Side-chain replacements in a nanobody against a staphylococcal accessory regulator

The starting design was a nanobody modelled against a protein of the staphylococcal accessory regulator family, possibly a single domain of it.

Target: MKLEEALIVSNEVRKAIKRKSKLSAFDYYVWSELISIYIEQDSVIYIKSFVEGISQKTKIDKMKVVTSLKKLDYIGFIHKHKSDIDERKVYLSVDKKQYELFKDLSQSVTEQLKKLH

Starting nanobody: QVQLVESGGGLVQAGGSLRLSCAASGYTGIIFLMGWYRQAPGKERELVAGILAFIDFTYYADSVKGRFTISRDNAKNTVYLQMNSLKPEDTAVYYCAAIDIVDPDGLYWGQGTQVTVSS

In silico complex, binder last:
């Protein structure tokens, strides 16, 4: 029973996320943060504020966060919108269908992990 | 930067209970998995229990299932291990550990807290 068991569990979770969602653990984390904003406020957030917040929190380069957001938008897990007032401003949102998808995928990952443990 | 501080250890009679706490300071959300390890004298460090940060999943070593419960208080950045029905075999130094979300080999450790279960 060893130090590496936590790393083994971590790798199993990362693989389960990738299998069910095609996301890296970091992409999934970025998605979960937007889901949390949806749950708390049912509101939008400007992309610049979100990227800065995640980058400071994780110490990850802002471009990695932007890349994750582009992927999430492309696959339909979140929305990106230009502001009606200032088209240079982009905001992010999650709708009810996307929230339900997040819940369903999270449950599927949990079920896979239970079968392995 | 990230510091994990354990508390709640001590001496307890067999059949008793203890609750361990692990408070994270400097922690900003880079943690993917948090858990407890223990190391008895002359033995290797072993995984006891773990909890994921944003997926509703916990796991336990077979030797503690049904007796120990891990939980997390996100508002306090604290993870707990409730230890019930303690046995002398549970005697060990208990370490809190955290795994980084990006670096799968990134691992942070606390200093440990002693748990001693007398017969």
């Amino acid at each position: 029973m060893k130090l590496e068991e936590a790393l083994i569990v971590s790798n199993e979770v990362r693989k389960a996320i990738k299998r069910k969602s095609k996301l890296s653990a970091f992409d999934y984390y970025v998605w979960s943060e937007l889901i949390s904003i949806y749950i708390e406020q049912d509101s939008v957030i400007y992309i610049k504020s979100f990227v800065e917040g995640i980058s400071q929190k994780t110490k990850i380069d802002k471009m990695k966060v932007v890349t994750s957001l582009k992927k999430l938008d492309y696959i339909g897990f979140i929305h990106k919108h230009k502001s009606d007032i200032d088209e240079r401003k982009v905001y992010l949102s999650v709708d009810k269908k996307q929230y339900e998808l997040f819940k369903d995928l999270s449950q599927s990952v949990t079920e896979q992990l239970k079968k392995l443990h | 930067q990230v510091q994990l501080v354990e508390s709640g250890g001590g001496l307890v009679q067999a059949g008793g209970s203890l609750r361990l706490s692990c408070a994270a300071s400097g922690y900003t959300g880079i943690i993917f998995l948090m858990g407890w390890y223990r190391q008895a004298p002359g033995k290797e460090r072993e995984l006891v229990a773990g909890i994921l940060a944003f997926i509703d999943f916990t796991y336990y070593a077979d030797s503690v299932k049904g007796r120990f419960t891990i939980s997390r208080d996100n508002a306090k950045n604290t993870v707990y291990l409730q230890m019930n029905s303690l046995k002398p075999e549970d005697t060990a130094v208990y370490y809190c550990a955290a795994i980084d979300i990006v670096d799968p080999d990134g691992l942070y450790w606390g200093q440990g807290t002693q748990v001693t279960v007398s017969s």

Residues are numbered sequentially along each chain, not by an antibody convention. The nanobody's framework and CDR3 lay along the target's N-terminal helix, CDR2 reached target Y28, Y29 and the C-terminal helix, and CDR1 extended from target V13 to T58. All structures and binding outcomes here were computed, not measured. Each round made replacements in the best nanobody so far, called the template.

(1) F32G/I99L altered F32, which rested on target V13, R14, I17 and A25, and I99, which met target A6, L7 and S10. The variant was predicted to bind much more weakly and could not be placed reliably. Glycine probably left a cavity where the ring had been, although the leucine may also have contributed.

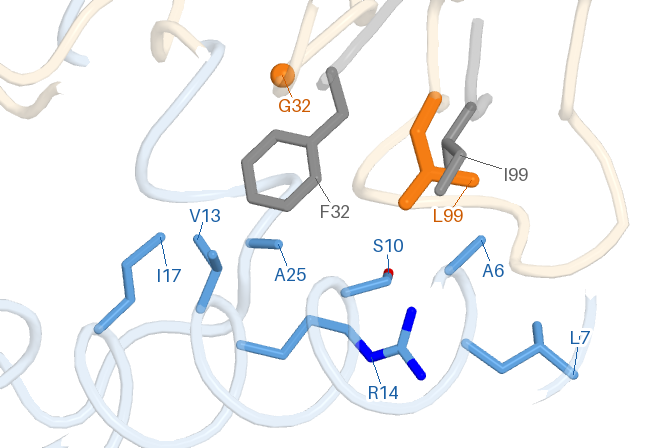
F32G and I99L near target A6, L7, S10, V13, R14, I17 and A25, with old side chains gray, new ones orange and target residues blue. Dashes in these pictures mark polar contacts in a single prediction; the text counts only contacts that most of the models share.

(2) T28S/F32I/D56Q changed the same ring, along with T28, which grazed target K57, and D56, which shared a backbone hydrogen bond with target T110. Predicted binding was far weaker, with no dependable pose. Isoleucine may be a poor substitute for a flat ring, but the replacements could not be separated.

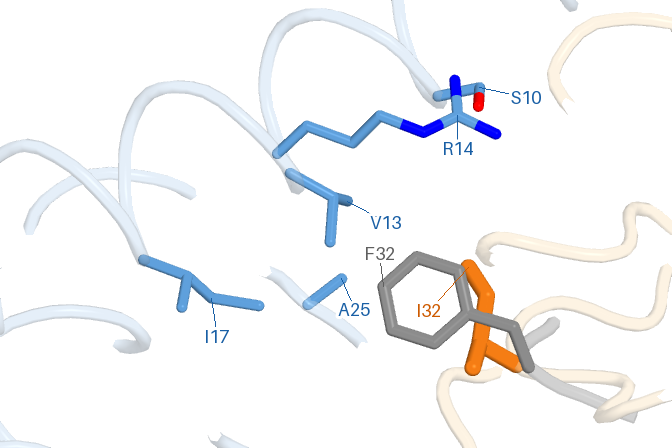
F32I beside target S10, V13, R14, I17 and A25.

(3) In I30R/D105T/G106N, the original I30 lay against target T58, D105 brushed target L7, and G106 had no lasting contact. This design was predicted to bind much more tightly and became the template. R30 hydrogen-bonded to the backbone of target T58 and reached I60, while binder Y27 settled onto target K57, T58 and K59. Some contacts with the N-terminal helix were lost. Since T105 and N106 added no contacts, arginine anchoring CDR1 was the likeliest explanation, though it was never tested alone.

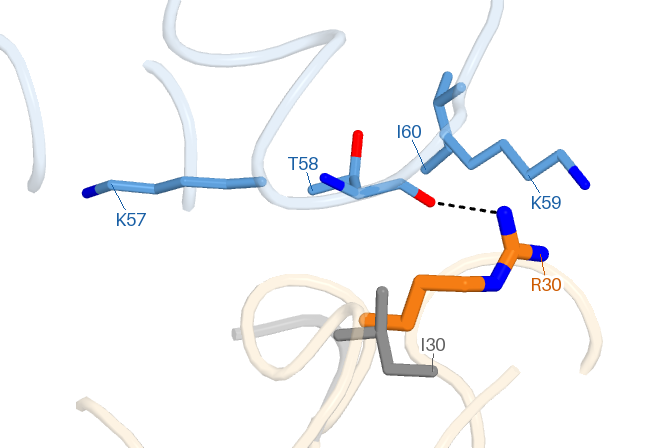
I30R at the target segment K57, T58, K59 and I60.

(4) F54I/Y59F replaced F54, which lay on target Y28 and Y29, and Y59, which touched target V9. The pair was predicted to bind more tightly and was carried forward. Both new residues kept the same partners, while packing increased elsewhere and binder E44 lost its salt bridge to target K2. An aliphatic group may fit the tyrosines better, or phenylalanine may better suit the nonpolar valine.

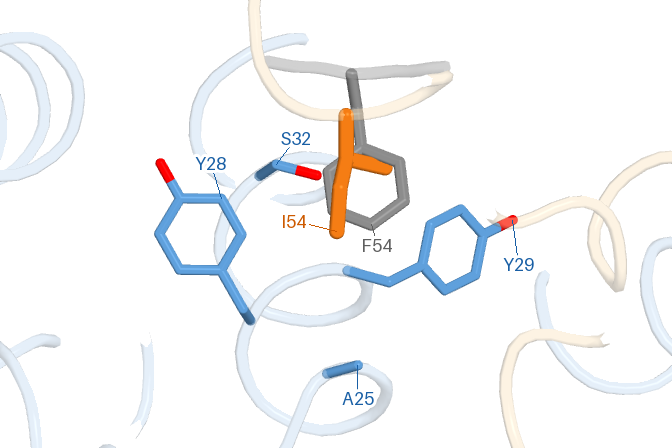
F54I near target A25, Y28, Y29 and S32.

(5) F32L/L52E involved F32, by now also touching target S10, and L52, which covered target V13. Much weaker binding was predicted. L32 retained only target R14 and A25, and E52 set a carboxylate against V13. Both an underfilled site and a charge on a nonpolar surface were plausible costs.

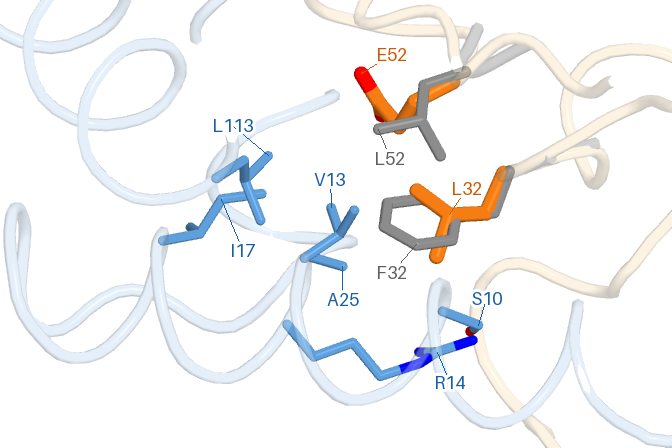
F32L and L52E among target S10, V13, R14, I17, A25 and L113.

(6) Before G29T/L107E, G29 formed a main-chain hydrogen bond with target K57, and L107 leaned on target L7. The variant was predicted to bind more weakly. T29 still bonded to the K57 backbone, but binder Y27 and T28 lost their hold on that residue, and E107 scarcely reached L7. A side chain at position 29 may have displaced the loop, with lost nonpolar packing at 107 another possible cause.

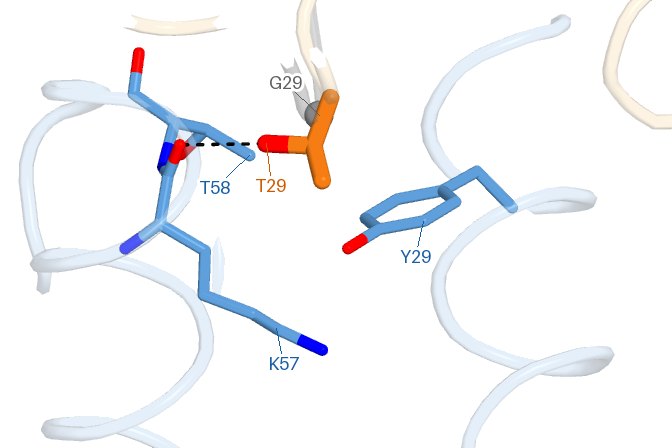
G29T near target Y29, K57 and T58.

(7) Y27D/I54K put charges in place of Y27, which spanned target K57 to K59, and I54, which sat on target Y28 and Y29. Binding was predicted to be far weaker. D27 kept only target K59, and K54 left Y28 while forming a salt bridge with target E33. That ion pair apparently could not offset the packing lost at the two sites.

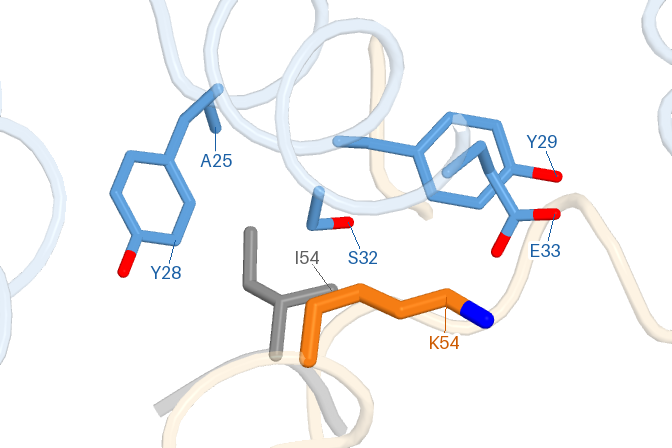
I54K near target A25, Y28, Y29, S32 and E33.

(8) I54L/P104S exchanged the isoleucine on target Y28 and Y29 and a proline resting on target R14. The result, predicted to bind more tightly, became the new template. L54 and S104 kept those partners, and binder I55 gained packing on target T110. The contacts did little to explain the gain, which might reflect leucine's shape or a less constrained CDR3.

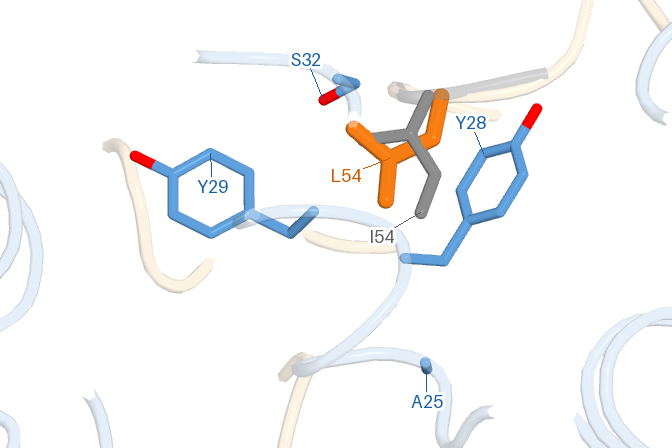
I54L near target A25, Y28, Y29 and S32.

(9) L52I/I55L swapped isomers at L52, on target V13, and I55, on target Y28, V109 and T110. Predicted binding was essentially unchanged, so the template was kept. I52 stayed on V13, while L55 added target I17 and S106 and met T110 through a backbone hydrogen bond. Keeping size and nonpolar character seemed sufficient here, and the added contacts brought no net benefit.

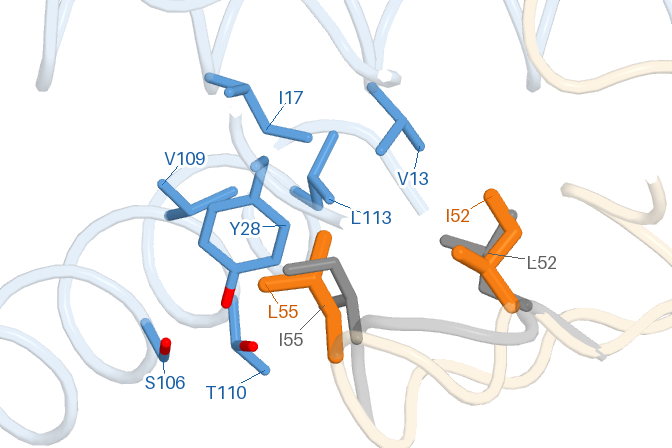
L52I and I55L among target V13, I17, Y28, S106, V109, T110 and L113.

(10) Y27D/I55L/D56T revisited the tyrosine on target K57 to K59 and the isoleucine on target Y28, V109 and T110, and also changed D56, now only skimming T110. This combination was predicted to bind more weakly. D27 lost target K57, as did binder T28, while L55 touched only target Y28 and S106, and T56 remained marginal. Because I55L had been tolerated in round 9, suspicion fell mainly on losing the tyrosine.

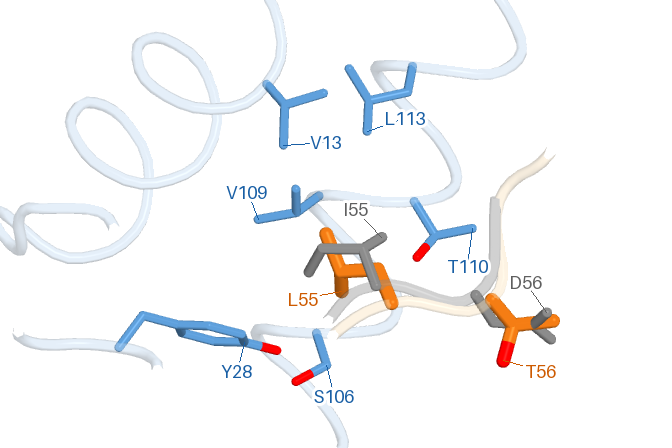
I55L and D56T near target V13, Y28, S106, V109, T110 and L113.

(11) D100I/I101G changed CDR3 residues that both had backbone hydrogen bonds with target R14, with I101 also nestling against target A25, F26 and Y29. The prediction was for much weaker binding, and no trustworthy pose emerged. Glycine would remove that packing and could loosen the loop holding R14, though D100I may have shared the blame.

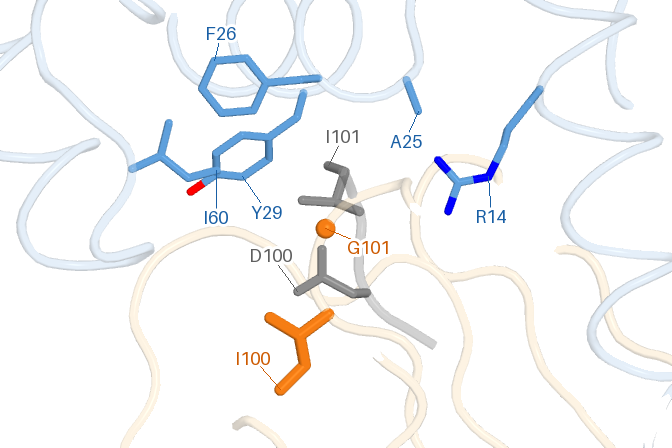
D100I and I101G, laid onto the template's pose, near target R14, A25, F26, Y29 and I60.

(12) G29F/I101L replaced the glycine bonded to target K57 and the isoleucine engaging target R14, A25, F26 and Y29. It was predicted to bind far more weakly. F29 found no stable partner, and L101 touched target S10 instead of its former site. This suggested that shape mattered at these positions and that hydrophobicity alone was insufficient.

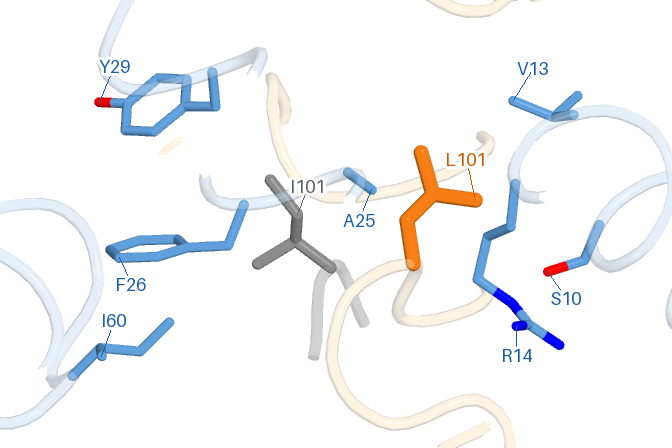
I101L among target S10, V13, R14, A25, F26, Y29 and I60.

(13) L33D/F59Y/V102D altered L33 on target S10, F59 on target V9, and V102 on target F26, I60 and K64. Predicted binding became much weaker, and the pose was too uncertain to interpret. Tyrosine 59 had been accommodated earlier, so the likelier cause was the cost of burying aspartates where nonpolar side chains had packed.

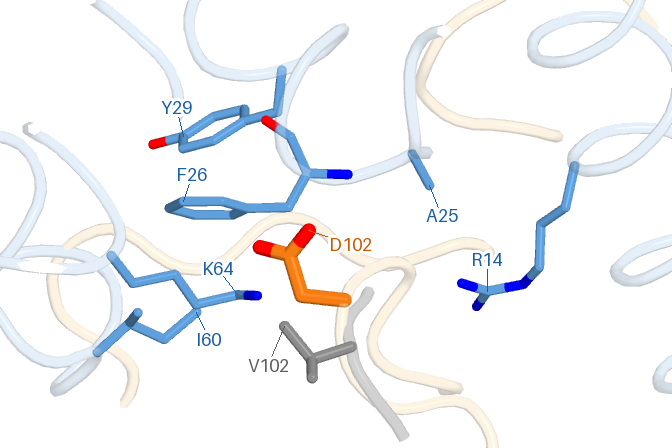
V102D, laid onto the template's pose, near target R14, A25, F26, Y29, I60 and K64.

(14) G29N/L33I/F57Y concerned G29 at target K57, L33 at target S10, and F57, which lay along target L113, K114 and H117. The variant was predicted to bind more weakly. N29 hydrogen-bonded to target Y29, I33 stayed on S10, and Y57 bonded to the L113 backbone but left H117. The main-chain bonds of binder residues 28 and 29 to target K57 disappeared, possibly outweighing the new bonds.

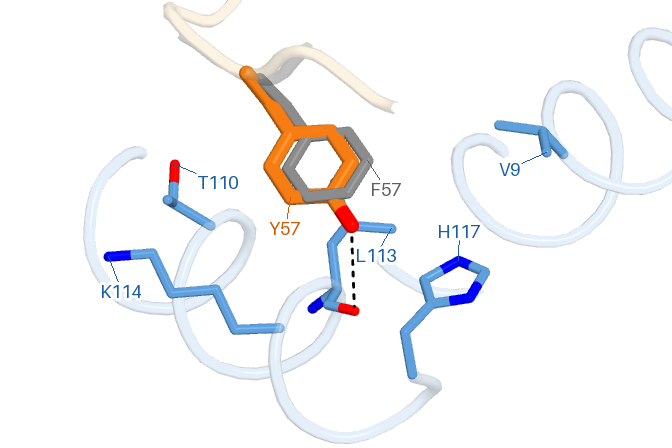
F57Y near target V9, T110, L113, K114 and H117.

(15) F32D/D56F exchanged the ring on target S10, V13, R14 and A25, and the aspartate at the edge of target T110. Far weaker binding was predicted. D32 gained a hydrogen bond to S10 and a salt bridge with R14 but abandoned V13 and A25, while F56 hardly engaged. Binder I101 and V102 also lost target F26, suggesting that the ring had helped support neighbouring packing.

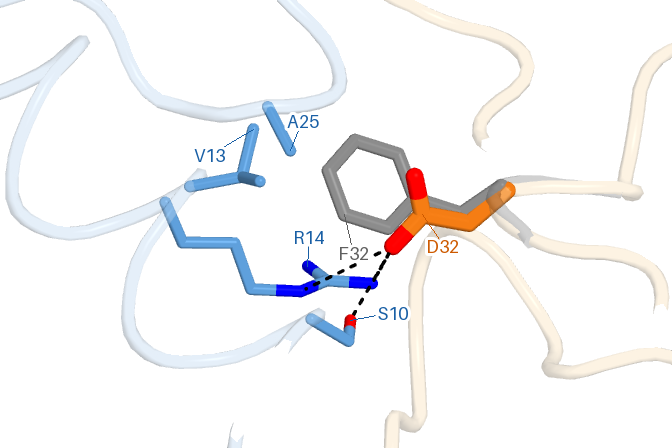
F32D beside target S10, V13, R14 and A25.

(16) G29L/S104E replaced the glycine bonded to target K57 and the serine against target R14. The design was predicted to bind more weakly. L29 touched K57 without the main-chain bond, binder Y27 and T28 lost that residue, and E104 met R14 without forming a salt bridge. As with the other replacements of G29, a side chain seemed to disturb the loop's close approach.

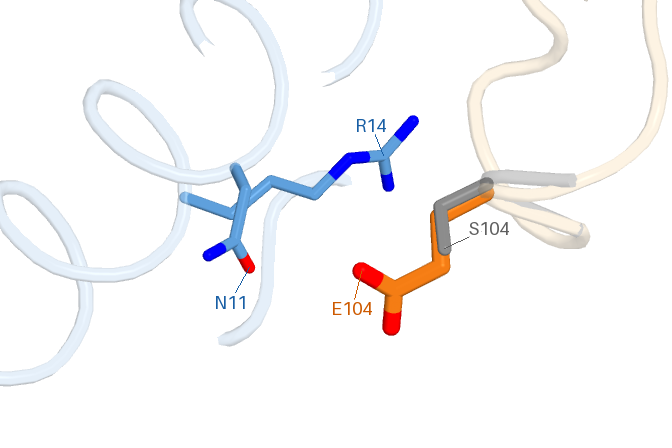
S104E beside target N11 and R14.

The best design was the template from round 8, carrying I30R/F54L/Y59F/P104S/D105T/G106N. It had a confidently modelled interface and was predicted to bind much more tightly than the starting nanobody.

Final nanobody: QVQLVESGGGLVQAGGSLRLSCAASGYTGRIFLMGWYRQAPGKERELVAGILALIDFTFYADSVKGRFTISRDNAKNTVYLQMNSLKPEDTAVYYCAAIDIVDSTNLYWGQGTQVTVSS

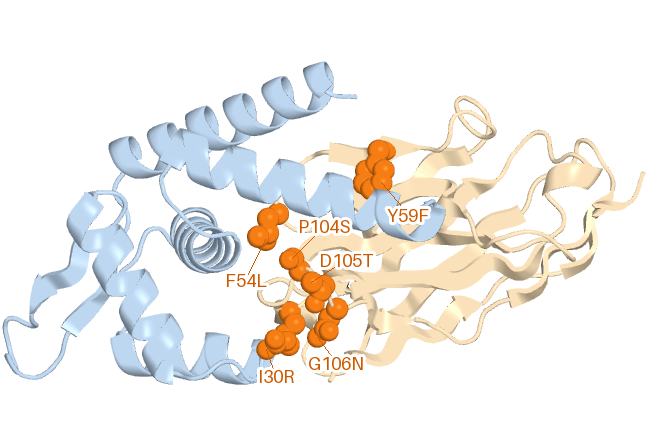
The final complex, with the target pale blue, the nanobody pale orange and side chains differing from the start as orange spheres.

Since replacements were always made together, preferences at single positions remain inferences. The predictions favored a nonpolar centre, with binder F32 over target V13 and A25, I101 and V102 against target F26, and backbone bonds from binder 100 and 101 to target R14. At target K57 to I60, they favored tyrosine at binder position 27, glycine at 29 and arginine at 30, a combination that engaged the target's backbone. In CDR2 they favored leucine at 54 against target Y28 and Y29, leucine or isoleucine at 52 and 55, and phenylalanine at 57 and 59. They disfavored replacing F32 or I101, adding a side chain at 29, and trading nonpolar packing for charge, even where a salt bridge formed.